A leucine at the head of a Leu-Leu-Pro loop is the landmark of this site on a globin from Desulfocapsaceae. The starting design, a 94-residue minibinder, surrounds it with side chains from two helices.

Target sequence: MERKTGYGKDVFNMLGGVEGVRALANCFYDIMDDIPEARKIRDMHPKNLGPTRENLTLFLCGWLGGPSLYKDKYGSINLTNHHALLPINVAEKEMWLTCMKRALEQQPIENDLKIFLLERFRMPAEKICAWCQKQLLQIAHCESRPPS

Starting binder sequence: MSEEEEYLQKKLEALQIVKRFFNDMKDDLGPETLEFMLAILKLIRRQVKKAGSSKNPLRRKILREIRRLRRKLIKEYDKVYGPFDAKKVPNYFQ

The predicted pose of the binder on its target:
């Protein structure tokens, strides 16, 4: 695919700025809400997705090279702490990425940008999945027995 | 530090992770996450009850904190999703 190297900080603007990011976030959660295969990740989120949609919008703006709106509103972000105890393994990671892929497919942007963004989302998704599995192993101590 | 004390200290650390996550995320928790956290507390409680003397102060502290946190989690669940039914919680662990 052409232009598979970085788009730099222009990704935010190419997606359409804050309102383009909002459209992506809303579409993403609409898809998660609509498809039965996504029910487990959907049920990790509260019943009312209003704040959820807004928070993802604010986070993605900064993450894609735009204004740091999430940090401005909440002071800081720690992605691993926000996901520390979610029951996420590979299936949930792939379903999250499937929802994002379908959301990107509905955006009025070039195909090579859709492909680039999906790959950019894969890295944090893999890190979060690995972190959730590591936290579970640490908490459960599944490999060790209690001392007598 | 004895093996028993070291094991219990690791369980206290695990409990603190659950507590911190709940306190930081409670407005953003869905029913699947709340049920998962309750399952984690059940597992930690079982593990702690099998470890050490019933007179061990750290063991008693951990069990007391689990009861307090479990109550808070169920209260949060019941606001929107309840009533909580432990029989409906998936088996997340063996």
């Amino acid at each position: 695919m052409e232009r598979k190297t970085g788009y730099g900080k222009d990704v935010f603007n190419m997606l359409g700025g804050v309102e383009g990011v909002r459209a992506l976030a809303n579409c993403f959660y609409d898809i998660m809400d609509d498809i039965p295969e996504a029910r487990k990740i959907r049920d990790m989120h509260p019943k009312n997705l209003g704040p959820t949609r807004e928070n993802l919008t604010l986070f993605l703006c900064g993450w894609l090279g735009g204004p740091s709106l999430y940090k401005d509103k909440y002071g800081s972000i720690n992605l691993t702490n926000h996901h520390a105890l979610l029951p996420i393994n590979v299936a949930e990671k792939e379903m999250w990425l499937t929802c994002m892929k379908r959301a990107l497919e509905q955006q009025p942007i070039e195909n090579d940008l859709k492909i680039f963004l999906l790959e950019r989302f894969r890295m944090p998704a893999e890190k979060i999945c690995a972190w959730c599995q590591k936290q579970l192993l640490q908490i459960a101590h599944c490999e060790s027995r209690p001392p007598s | 530090m004895s093996e028993e004390e070291e094991y219990l200290q690791k369980k206290l650390e695990a409990l603190q992770i659950v507590k911190r996550f709940f306190n930081d995320m409670k407005d953003d928790l869905g029913p699947e996450t709340l049920e998962f956290m309750l399952a984690i507390l059940k597992l930690i409680r079982r593990q702690v009850k099998k470890a050490g003397s019933s007179k061990n102060p750290l063991r008693r502290k951990i069990l007391r904190e689990i009861r307090r946190l479990r109550r808070k989690l169920i209260k949060e669940y019941d606001k929107v999703y309840g009533p909580f039914d432990a029989k409906k919680v998936p088996n997340y662990f063996q």

That leucine is the target's Leu85, followed by Leu86 and Pro87. The binder also meets the target from Asp43 to Lys47, along the helix carrying Leu136 and Ile139, and at Pro147 in the tail. All structures here are predictions, and every effect on binding is computed from them rather than measured. Each step makes one change to the current lead, meaning the best design so far, and is compared with it.

The first step changes the binder's Phe93 to Leu, which is predicted to destabilize the complex. In the binder's C-terminal loop, the phenylalanine rests against the target's Leu136. The leucine meets Ala140 instead, and elsewhere the binder's Phe21 loses touch with the target's Ala84. A broad ring probably covers Leu136 better than a smaller, branched side chain can, and Phe93 stays.

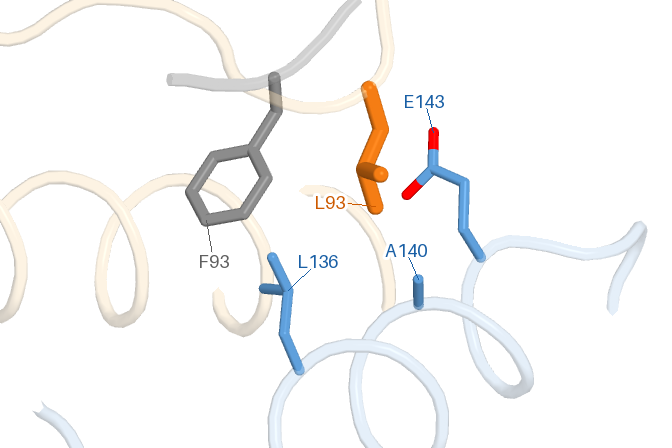
Phe93 to Leu near the target's Leu136, Ala140 and Glu143, with the old side chain gray, the new one orange and target residues blue. In every panel, a dashed line is a polar contact in that particular model; the text counts only contacts that most of the models share.

With Phe36 to Val, the design is expected to be a much weaker binder. From helix 2, Phe36 spans the target's Leu85, Leu86, Pro87 and Leu136, linking the loop to a neighbouring helix. The valine variant yields no reliable binding pose, so its contacts can't be read. Valine is hydrophobic too, but presumably too short to fill this space. The change is dropped.

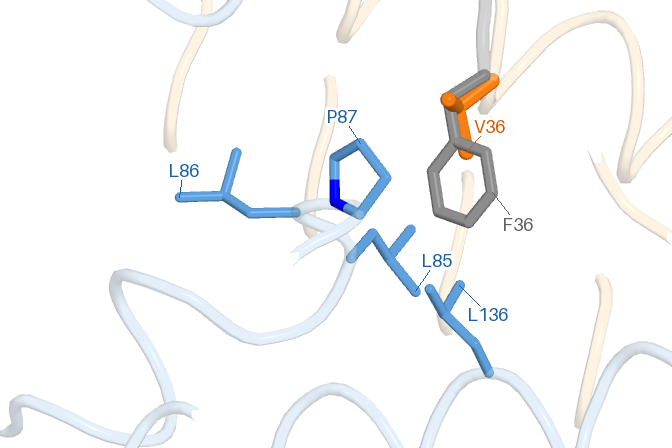
Phe36 to Val, shown with the target's Leu85, Leu86, Pro87 and Leu136.

Next door in helix 2, Met37 to Asn is predicted to stabilize the complex. The methionine has no consistent contact with the target, whereas the asparagine hydrogen-bonds to the backbone of the target's Leu85. A short amide is well suited to an available peptide group, and that bond seems to outweigh a lost contact between the binder's Phe21 and the target's Ala84. This variant becomes the current lead.

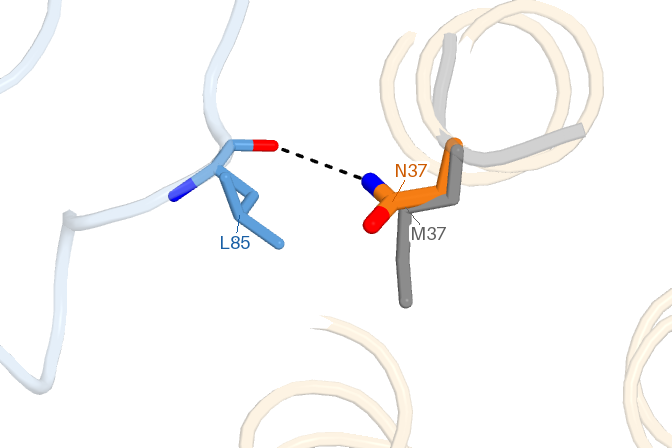
Met37 to Asn beside the target's Leu85.

Changing Phe21 to Trp in helix 1 leaves predicted stability about the same. Both rings lie against the target's Leu85 and Leu86, and the tryptophan adds hydrogen bonding to the backbone at Asn81 and His82. There is evidently room for the larger ring, but the contacts don't show why the extra bonding brings no gain. The lead keeps Phe21.

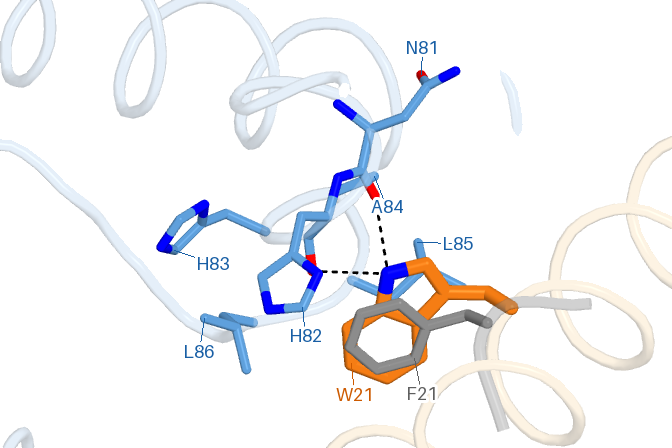
Phe21 to Trp alongside the target's Asn81, His82, His83, Ala84, Leu85 and Leu86.

Leu29 to Met gives what is expected to be a stronger binder. The position is in the loop joining helices 1 and 2, where leucine only grazes the target's Met44, His45 and Pro46. Methionine is just as lightly engaged, brushing Met44 and Pro46, so the contacts don't explain the gain. Its flexible, unbranched chain may let the loop settle more easily, but that is a guess. Met29 joins Asn37 in the current lead.

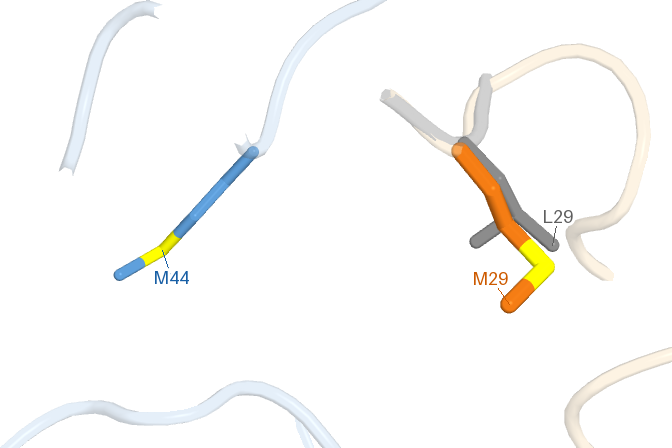
Leu29 to Met next to the target's Met44.

Near the start of helix 1, Glu4 to Phe is predicted neither to stabilize nor to destabilize the complex. Either side chain leans on the target's Pro147, while the variant loses a hydrogen bond from the binder's Lys11 to the backbone of the target's Ile139. Aromatic rings often stack well on proline, but any such benefit may be small at this edge, or cancelled by the lost bond. Glu4 remains.

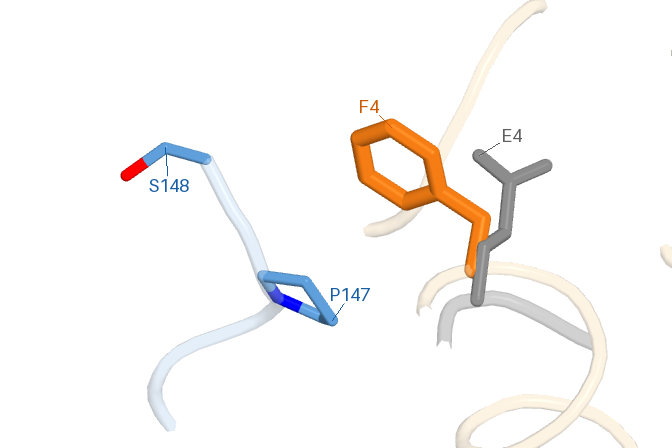
Glu4 to Phe with the target's Pro147 and Ser148.

The next step, Phe36 to Gln, is predicted to destabilize the complex severely. Glutamine still reaches the target's Pro87 and Leu136, but trades the ring's nonpolar contact with Leu85 and Leu86 for hydrogen bonds to their backbone. The binder's Ile40 picks up Leu136, and its Tyr92 lets go of Pro87. Together with the valine result, this suggests that the spot needs a broad nonpolar surface, which new hydrogen bonds don't replace. Phe36 is retained.

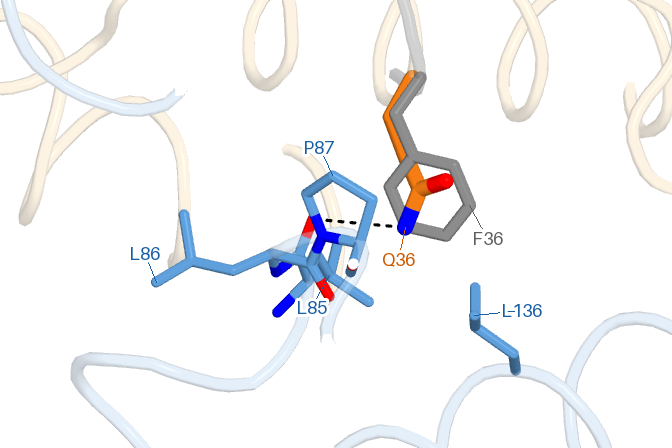
Phe36 to Gln among the target's Leu85, Leu86, Pro87 and Leu136.

Glu3 to Val is expected to bind about as well as the current lead. At this tip of helix 1, the glutamate only skims the target's Pro147, and the valine skims Pro147 and Arg145. With so little contact, it probably matters little whether the side chain is charged or nonpolar. The change isn't kept.

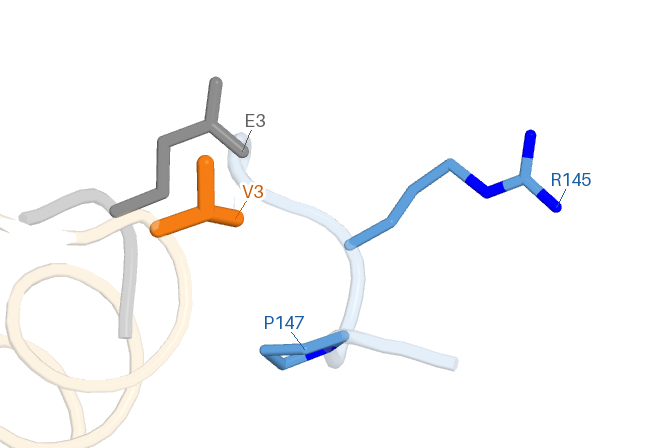
Glu3 to Val near the target's Arg145 and Pro147.

For Glu32 to Ser, early in helix 2, predicted stability is essentially unchanged. The glutamate lies along the target's Lys40, Asp43 and Met44, with a backbone-to-backbone hydrogen bond to Asp43. Serine preserves that bond and the Asp43 contact. It no longer lies against Lys40 or Met44, but adds hydrogen bonds to the backbone of Asp43 and Met44, which plausibly make up for its shorter reach. The lead stays with Glu32.

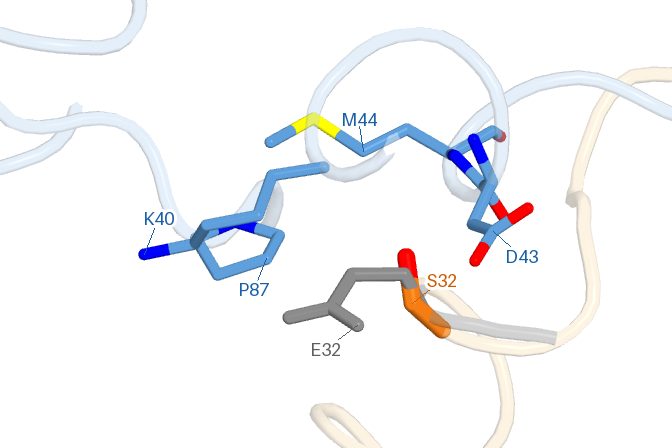
Glu32 to Ser, drawn with the target's Lys40, Asp43, Met44 and Pro87.

Back in helix 1, Ile17 to Phe is predicted to stabilize the complex. Isoleucine meets only the target's Leu85, while phenylalanine keeps that contact and extends to Ala84 and Gln135. The binder's Ile40 also comes to rest against the target's Ile139. The ring likely buries more surface by bridging the loop and the adjacent target helix. The current lead now carries Phe17, Met29 and Asn37.

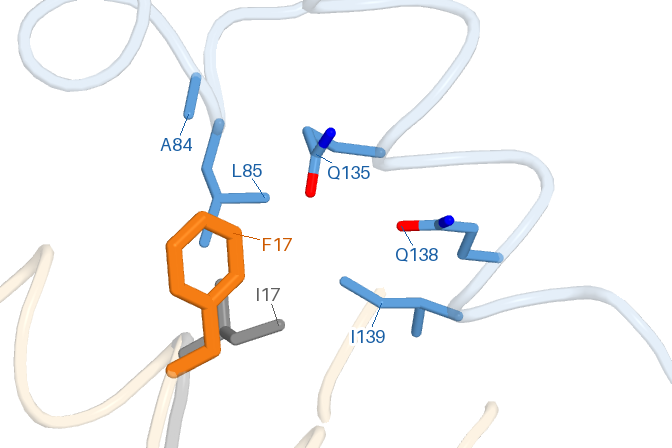
Ile17 to Phe with the target's Ala84, Leu85, Gln135, Gln138 and Ile139.

Phe36 to Tyr makes no real difference to expected binding. Tyrosine holds on to the target's Leu85, Leu86 and Pro87, though it loses Leu136. Of the replacements tried here, only this aromatic one is tolerated, which points to the ring covering the loop as the important feature. The hydroxyl offers no apparent advantage, so Phe36 stays.

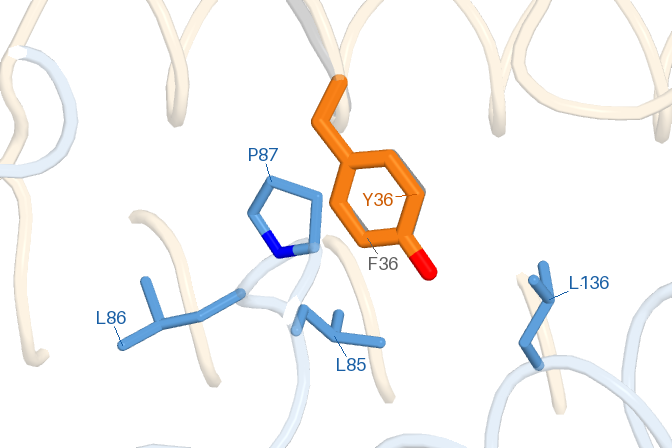
Phe36 to Tyr against the target's Leu85, Leu86, Pro87 and Leu136.

Changing Gly30 to Phe is expected to make a far weaker binder. The glycine, in the loop just before helix 2, forms a backbone-to-backbone hydrogen bond with the target's Met44. With phenylalanine there, the prediction finds no trustworthy placement for the binder. Glycine allows close approach and unusual backbone angles, so a bulky ring could either collide with the target or distort the turn. The lead keeps Gly30.

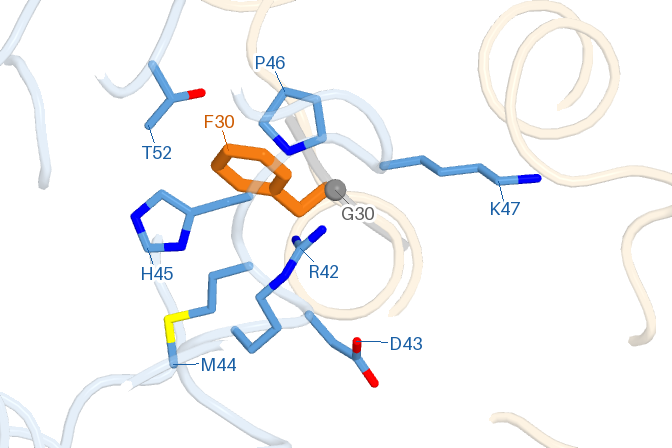
Gly30 to Phe overlaid on the current lead's pose, with the target's Arg42, Asp43, Met44, His45, Pro46, Lys47 and Thr52.

In the same loop, Asp28 to Glu is predicted to be roughly neutral. Aspartate makes glancing contact with the target's Met44, His45, Pro46, Asn55 and His82, whereas the longer glutamate forms a hydrogen bond to His82. That bond may compete with water, or cost the side chain as much in flexibility as it returns. Asp28 is left in place.

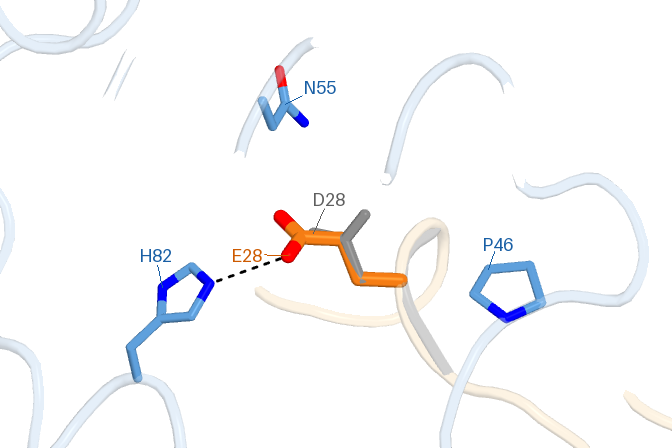
Asp28 to Glu near the target's Pro46, Asn55 and His82.

Lys10 to Glu reverses a charge on helix 1, and the result is expected to be neither a stronger nor a weaker binder. In the current lead the lysine has no persistent target contact, and the glutamate just brushes the target's Cys142. The position seems too peripheral for its charge to count, and the change is set aside.

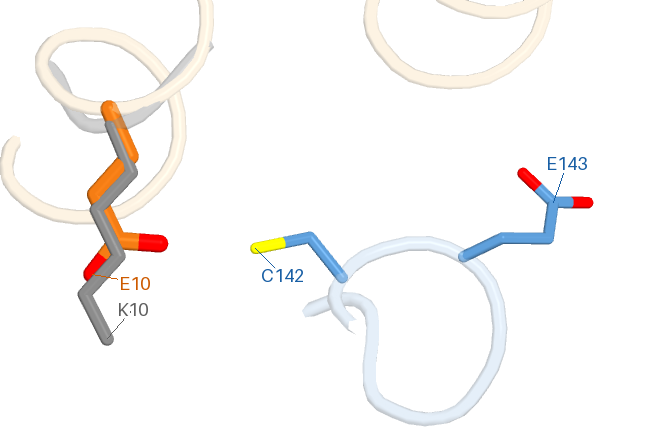
Lys10 to Glu beside the target's Cys142 and Glu143.

Glu32 to Gln is predicted to destabilize the complex. By now the glutamate touches the target's Pro87 as well as Lys40, Asp43 and Met44. Glutamine keeps Pro87, Asp43 and the backbone bond but loses Lys40 and Met44, while the binder's Ile40 gains contact with the target's Leu85. Losing the negative charge near Lys40 can't be the whole explanation, since serine was tolerated on an earlier lead. More likely, glutamine gives up those contacts without the extra hydrogen bonds that serine supplies. Glu32 stays.

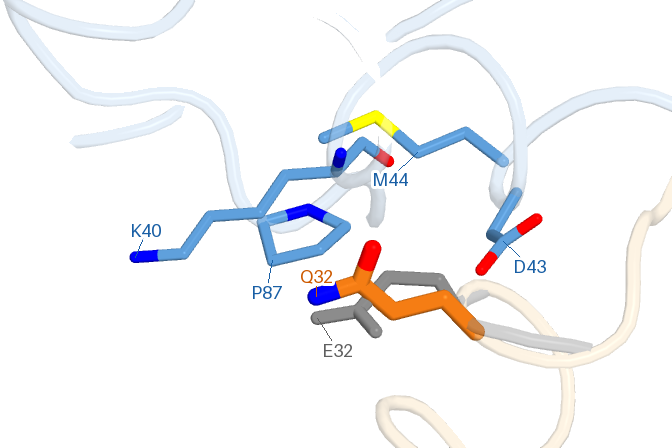
Glu32 to Gln with the target's Lys40, Asp43, Met44 and Pro87.

The best design overall combines Ile17 to Phe, Leu29 to Met and Met37 to Asn. It has a confidently predicted interface and is expected to be a much stronger binder than the starting design.

Final binder sequence: MSEEEEYLQKKLEALQFVKRFFNDMKDDMGPETLEFNLAILKLIRRQVKKAGSSKNPLRRKILREIRRLRRKLIKEYDKVYGPFDAKKVPNYFQ

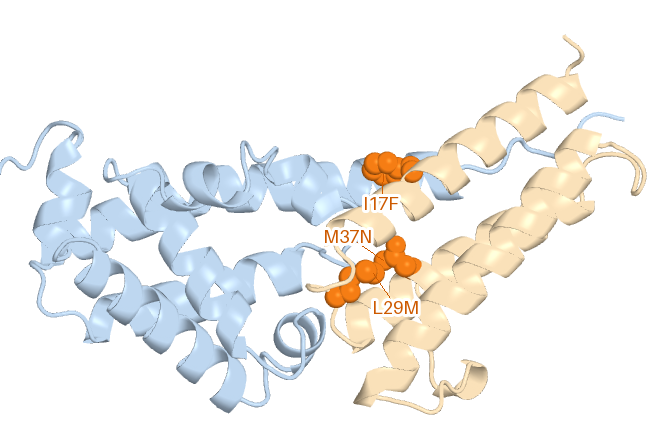
The whole final complex, with the target pale blue, the binder pale orange and side chains that differ from the start as orange spheres.

For this target, the predictions favor aromatic cover around the Leu85 to Pro87 loop and the helix beside it. On the binder, that means Phe or Tyr at 36, Phe at 17, Phe or Trp at 21, and Phe at 93 against the target's Leu136. They also favor a short amide, Asn37, bonding to the target's Leu85 backbone.

Opposite the target's Asp43 and Met44, the predictions favor a close backbone fit through the binder's Gly30, with Glu or Ser at 32 and, for unclear reasons, Met at 29. The changes tried at binder positions 3, 4, 10 and 28 matter little. What they disfavor is a small or polar side chain in place of the ring at 36, bulk at 30, Leu at 93 and Gln at 32.